Scientist: What stands out at this site on the Arm DNA-binding domain-containing protein from Pseudomonadota?

Colleague: A strand serine that offers both its backbone and its hydroxyl for hydrogen bonding, beside a helix carrying charged side chains. Every structure here is a model, and the effects on binding are estimates that no experiment has checked.

Scientist: The target sequence is: MPLTNVEIKSAQPREKEYVMSDGAGLVVLIKPGGAKLWRYRYSMNGKKQKLSLGSYPEISLAQARVRAADARAKLAQGISPVRLS

Our starting nanobody, numbered sequentially rather than by an antibody scheme, is: QVQLVESGGGLVQAGGSLTLSCVASGRTLSINTMGWFRQAPGKEREFVAAIILLFGDTNYADSVKGRFTISRDDAKNTVYLQMNSLKPEETAVYYCAARRDFDPPSSAESYPYWGQGTQVTVSS

Structure prediction before any mutation:
Amino acid sequence: MPLTNVEIKSAQPREKEYVMSDGAGLVVLIKPGGAKLWRYRYSMNGKKQKLSLGSYPEISLAQARVRAADARAKLAQGISPVRLS
Amino acid sequence: QVQLVESGGGLVQAGGSLTLSCVASGRTLSINTMGWFRQAPGKEREFVAAIILLFGDTNYADSVKGRFTISRDDAKNTVYLQMNSLKPEETAVYYCAARRDFDPPSSAESYPYWGQGTQVTVSS
């Protein structure tokens, strides 16, 4: 299920880091120290990858969704085989 | 897979200006953040500035804020470092660095790709 601003804002740190998923590869990672970090998760060549997209709240949920979509589009261009030089 | 080549280094007088450039080649579409570090003789490599290519967000070391400007040319796979009001203590080898993530951290270990460096010498 997609995240809400309230869920992210109220999320508390735990002894170990954990993620909350928004869908389409976007998660927020909650660090034990309280930092909330946006990550984009995807698969490449059968391996799971993760890329940092910045921090909550400097990057809002709405902004993170836009950035995740833009990152996905750019990565698709970079993953495609090069047919012409 | 990714090659970074710095240029624009040289000798400049204190108070002067210099523009460095870094050209990325190879599998550059997987590169999303580029930046600059510098290393003076006998010192550790230190962060200068970095920029997210797609989004334009920047991070600057406090010691260079207001004097240095990082910019990018998306069409040429190039980033630039405009250095103004240079000080003799900024004499160093300047290295271009790059990473796949969309954030510009200040730690060198966060950047897997590096150029060979360009020498900047600021005379007093």
């Amino acid at each position: 299920m997609p995240l809400t601003n309230v869920e992210i804002k109220s999320a508390q740190p735990r002894e170990k880091e954990y993620v909350m998923s928004d869908g389409a590869g976007l998660v927020v990672l909650i660090k034990p120290g309280g930092a909330k970090l946006w990550r984009y998760r995807y698969s490449m060549n059968g391996k799971k990858q993760k890329l940092s997209l910045g921090s909550y709240p400097e990057i809002s949920l709405a902004q993170a969704r836009v950035r995740a979509a833009d990152a996905r589009a750019k990565l698709a261009q970079g993953i495609s085989p090069v047919r012409l030089s | 897979q990714v090659q970074l080549v710095e240029s624009g280094g040289g000798l400049v007088q204190a108070g002067g200006s210099l523009t460095l450039s870094c050209v990325a080649s190879g599998r550059t579409l997987s590169i999303n953040t580029m930046g600059w570090f510098r290393q003076a003789p006998g010192k550790e490599r230190e962060f200068v500035a970095a920029i997210i290519l797609l989004f334009g967000d920047t991070n600057y070391a406090d010691s260079v804020k207001g004097r240095f400007t990082i910019s990018r040319d998306d069409a040429k796979n190039t980033v630039y470092l405009q250095m103004n009001s240079l000080k003799p203590e900024e004499t160093a080898v300047y290295y271009c660095a790059a990473r796949r993530d969309f954030d510009p951290p200040s730690s060198a270990e966060s950047y897997p790709y590096w150029g060979q460096g360009t020498q900047v010498t600021v005379s007093s």

How do they meet?

Colleague: The binder's CDR3 lies against the target's strands at Y42 and L51 to L53, including that serine, S52. CDR2 meets helix residues R67, D70 and K74, while CDR1 reaches K74, Q77 and G78.

Scientist: We begin with D57E+F102Y. What happens?

Colleague: Predicted affinity rises sharply, and the pair enters the parent sequence. In CDR2, E57 preserves the salt bridge to target R67. In CDR3, Y102 keeps phenylalanine's backbone pairing with S52 and its packing against L53 and A71. It leaves L51 but adds packing and hydrogen bonds at R67 and D70, plus a bond to A71's backbone. The pose shifts, trading some CDR1 contacts for CDR2 contacts. A hydroxyl-bearing ring plausibly suits this partly polar spot, though neither edit is tested alone.

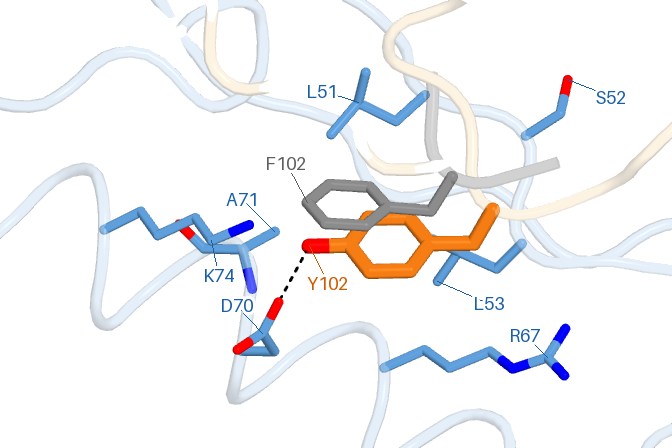
F102Y near target S52, R67, D70 and A71, with the old side chain gray, the new one orange and target residues blue. Dashes in these pictures mark polar contacts in a single prediction; only those that persist from model to model count as bonds in the text.

Scientist: What about I31F+L54F?

Colleague: It scores far below the parent, with no reliable pose. Binder I31 only grazes target P81 to R83, whereas L54 rests against R67 and D70. A ring might crowd that helix contact, but either edit could be responsible.

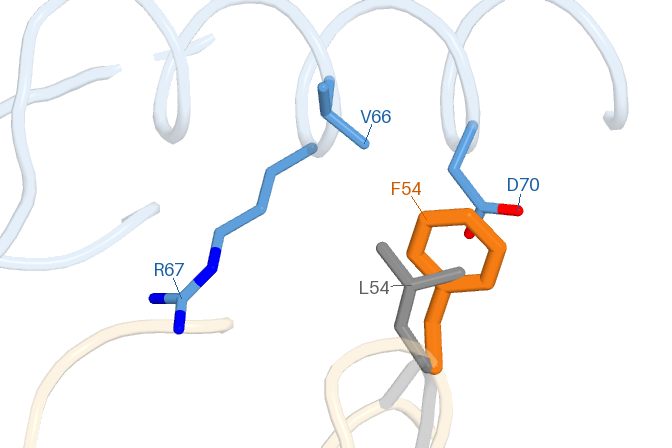
L54F overlaid on the earlier pose, near target V66, R67 and D70.

Scientist: And L29W, in CDR1?

Colleague: Predicted binding is greatly reduced. The leucine just brushes target V82. Tryptophan settles against G78, but the pose shifts and binder L54 loses its packing on R67. The new contact may come at the expense of fit elsewhere.

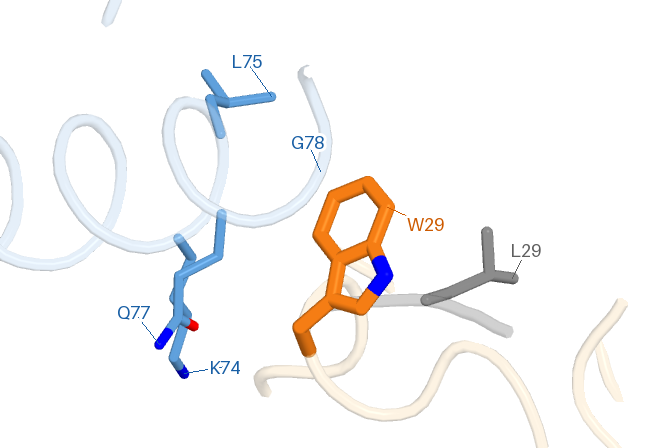
L29W near target K74, L75, Q77 and G78, with the old binder overlaid on the new pose.

Scientist: How does L29D compare with the parent?

Colleague: It scores below it. The pose moves again, and aspartate exchanges the faint V82 contact for a faint one with target K74, forming no salt bridge. These sparse contacts don't explain the loss.

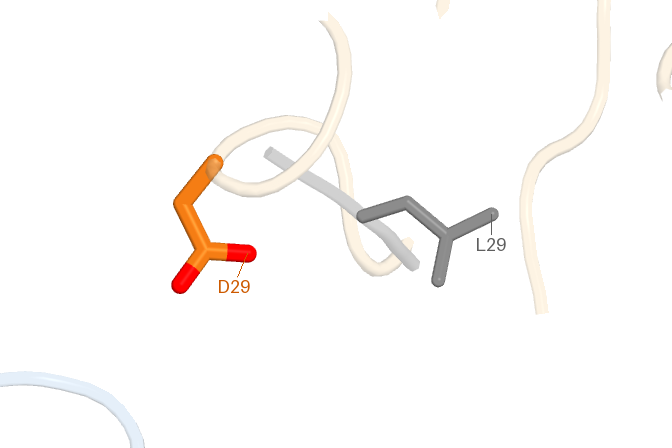
L29D with the old binder overlaid on the new pose and no target residue near enough to draw.

Scientist: What does Y102W do?

Colleague: Predicted affinity falls steeply, and the binder has no dependable placement. Tyrosine bridges the target's strand and helix. Tryptophan is also aromatic, but its wider ring system may not fit between them.

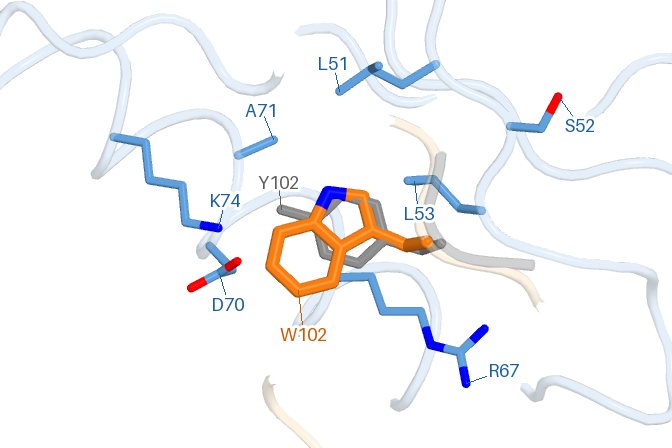
Y102W overlaid on the earlier pose, near target S52, L53, R67 and D70.

Scientist: Suppose we combine I31W+Y102W?

Colleague: That also scores far below the parent, without a credible pose. Y102W is damaging by itself, so we learn little about enlarging the peripheral I31.

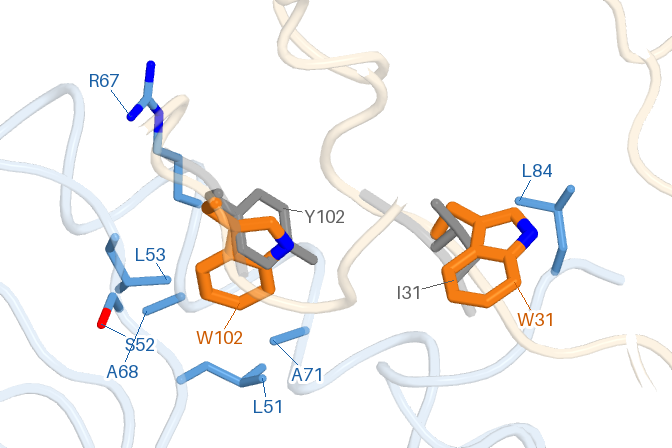
Y102W+I31W overlaid on the earlier pose, with target S52, R67, A71 and L84.

Scientist: The next round is L54F+D101G.

Colleague: Predicted binding is heavily reduced, and the pose is uncertain. In the parent, binder D101 hydrogen-bonds to both the backbone and side chain of target S52. Glycine has no carboxylate to offer and may loosen CDR3. L54F also alters the packing on R67 and D70, so the causes are inseparable.

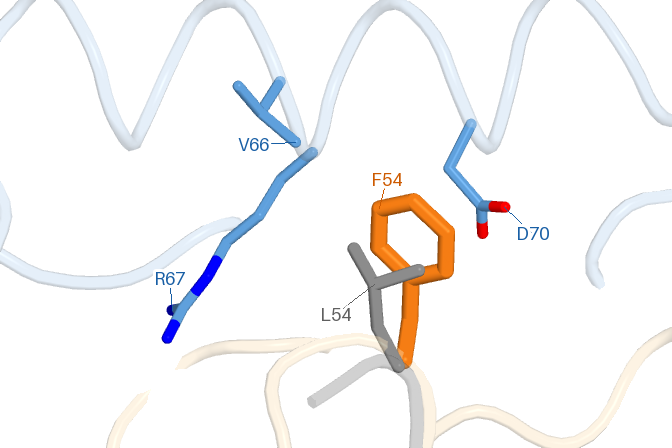
L54F overlaid on the earlier pose, beside target V66, R67 and D70.

Scientist: What about S30F, in CDR1?

Colleague: It scores far above the parent and is carried forward. Serine sits against target P81, whereas phenylalanine packs against K74 and L75. The pose adjusts, and binder L29 now meets K74 and Q77. A lysine's long hydrocarbon stem and a neighboring leucine make a good nonpolar surface for a ring, which probably explains the gain.

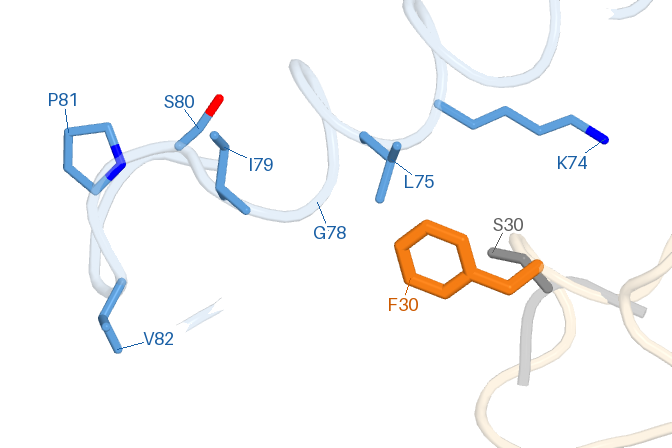
S30F near target K74, L75, G78 and P81.

Scientist: On that new parent sequence, how does N32A+D103G fare?

Colleague: Predicted affinity falls a long way, with no trustworthy pose. Alanine cannot make binder N32's side-chain hydrogen bonds, and N32 is bonded to target K74. D103 only skims S52 and G54, but glycine could make CDR3 more flexible. Either edit might matter.

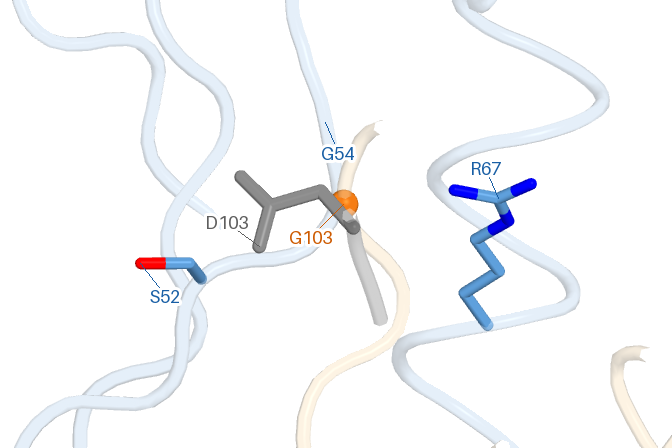
D103G near target S52, G54 and R67.

Scientist: And F30L+F55R?

Colleague: Predicted binding is much reduced. Binder F30 packs on K74 and L75, and F55 on V66, but neither replacement holds a steady contact. L54 picks up V66, while L29 loses K74. Leucine may lack the ring's reach, and arginine may sit poorly near positively charged R67, though their effects aren't separated.

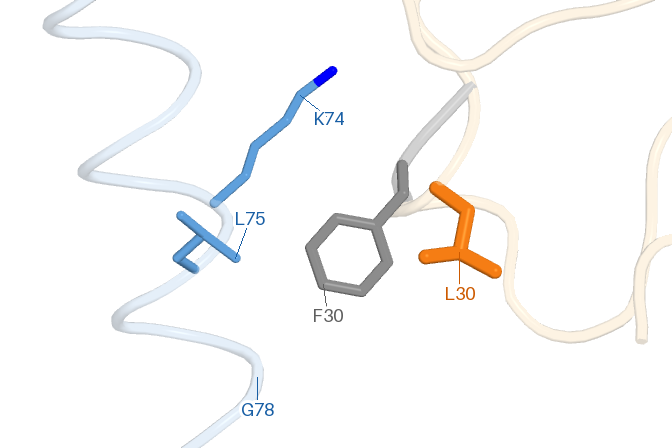
F30L near target K74, L75 and G78.

Scientist: What comes of R100W+Y102M?

Colleague: The pair scores well below the parent, a large drop that leaves the pose unresolved. Binder R100 hydrogen-bonds to target Y42 and lies against L51, while Y102 links strand to helix. Swapping both for largely nonpolar residues probably disrupts two neighboring anchors.

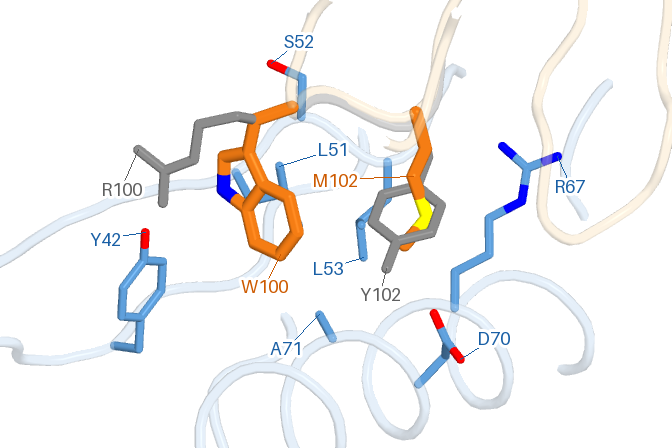
R100W+Y102M near target Y42, L51, S52 and D70.

Scientist: How about I52L+Y102S?

Colleague: Predicted affinity falls sharply, and no convincing pose emerges. The binder's I52, in CDR2, has only a glancing contact with target R67. Serine at 102 keeps a hydroxyl but lacks the ring that spans L53 to D70. That is the likelier cause, although I52L could contribute.

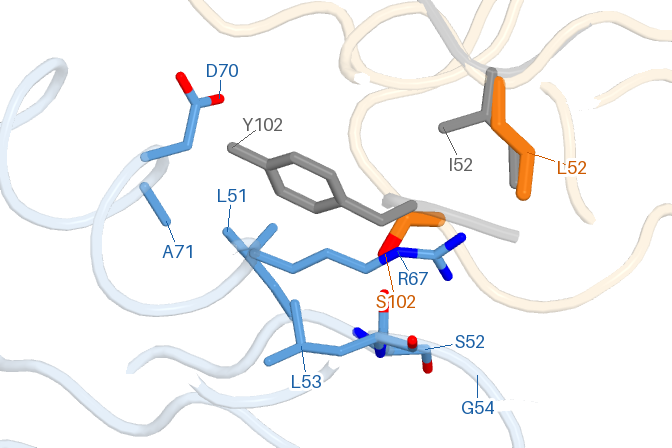
I52L+Y102S overlaid on the earlier pose, near target S52, L53, R67 and D70.

Scientist: Could Y102K pair with the target's D70?

Colleague: It scores far below the parent, and the pose is too uncertain to show any such pairing. Lysine has length but no flat face for L53 and A71, and its charge would lie near R67. Together with the tryptophan result, this suggests that ring shape matters here.

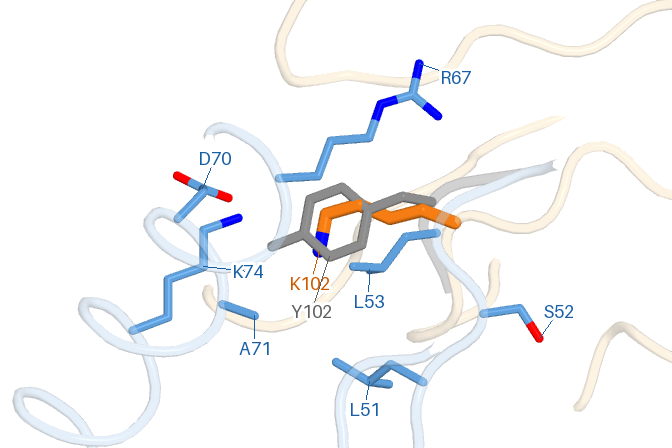
Y102K overlaid on the earlier pose, near target L53, R67, D70 and A71.

Scientist: What does I52Q do alone?

Colleague: Predicted binding is reduced. Glutamine loses isoleucine's light touch on R67. Binder F55 gains packing there, but L54 loses it, and L29 slips off Q77. I52 may therefore help position CDR2 despite its meager direct contact.

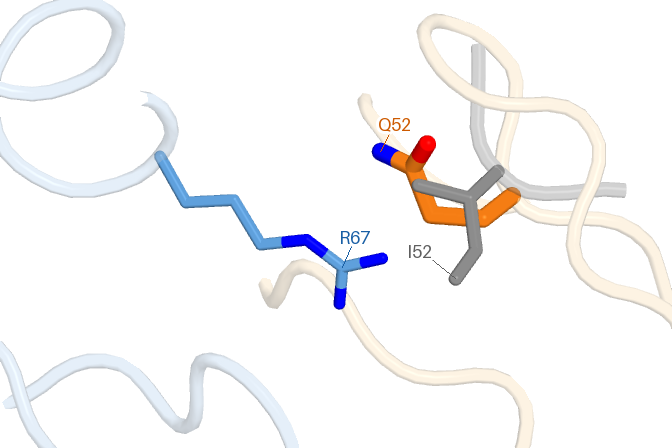
I52Q beside target R67.

Scientist: And L29R+Y102T?

Colleague: Predicted affinity falls drastically, with no well-defined pose. Binder L29 now lies against K74 and Q77, so arginine would bring like charges together. Threonine is too short to reproduce Y102's reach from strand to helix. Both are plausible causes.

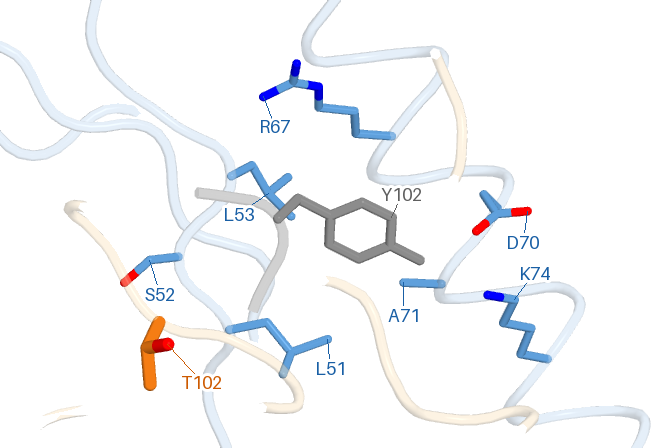
Y102T overlaid on the earlier pose, near target S52, L53, R67 and D70.

Scientist: What happens with R100L?

Colleague: It scores below the parent. The hydrogen bond to target Y42 disappears, and packing against L51 dwindles to a graze. Arginine seems to do two jobs, with its long stem against L51 and its polar tip reaching Y42.

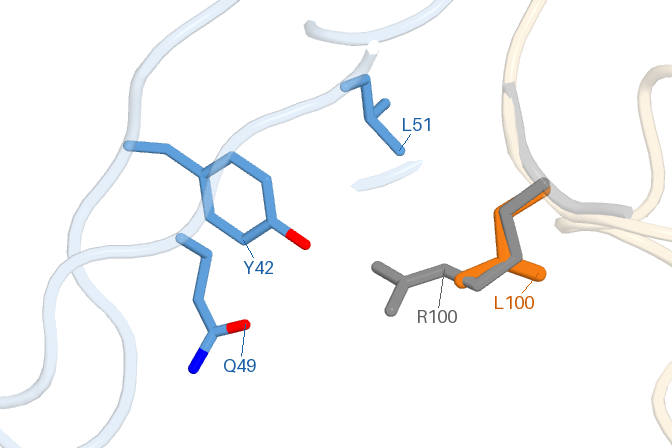
R100L near target Y42, Q49 and L51.

Scientist: Which design comes out best overall?

Colleague: D57E+F102Y+S30F scores far above the start and has a confidently predicted interface. Its sequence is: QVQLVESGGGLVQAGGSLTLSCVASGRTLFINTMGWFRQAPGKEREFVAAIILLFGETNYADSVKGRFTISRDDAKNTVYLQMNSLKPEETAVYYCAARRDYDPPSSAESYPYWGQGTQVTVSS

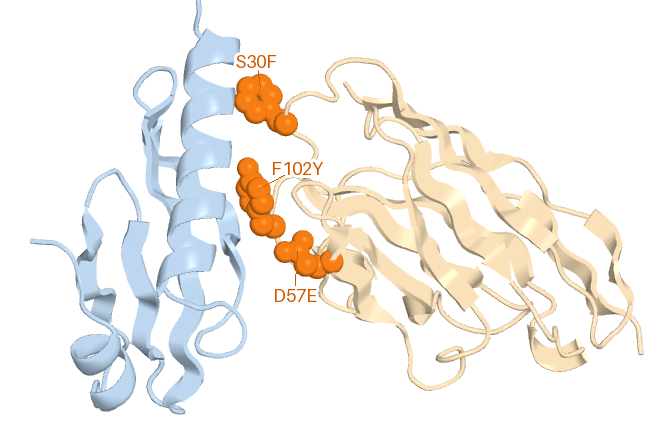
The final complex, with the target pale blue, the binder pale orange and side chains changed from the start shown as orange spheres.

Scientist: So what does this target want from a binder?

Colleague: The predictions favor a tyrosine at binder position 102, pairing its backbone with target S52 and reaching across L53 to R67, D70 and A71. They also favor a phenylalanine at 30, covering K74 and L75. Around these, keep a long, polar-tipped R100 for Y42 and L51, and an acidic residue at 57 for R67. Binder D101 and N32 supply hydrogen bonds to S52 and K74, while L54 and F55 pack along the helix, though those four are only ever changed in pairs with other edits.

Avoid tryptophan or lysine at 102, where the other nonaromatic replacements also fare badly in combination. Avoid tryptophan or aspartate at 29, glutamine at 52 and leucine at 100. Even a lightly contacting residue can matter, so judge each edit by its predicted effect on the whole interface.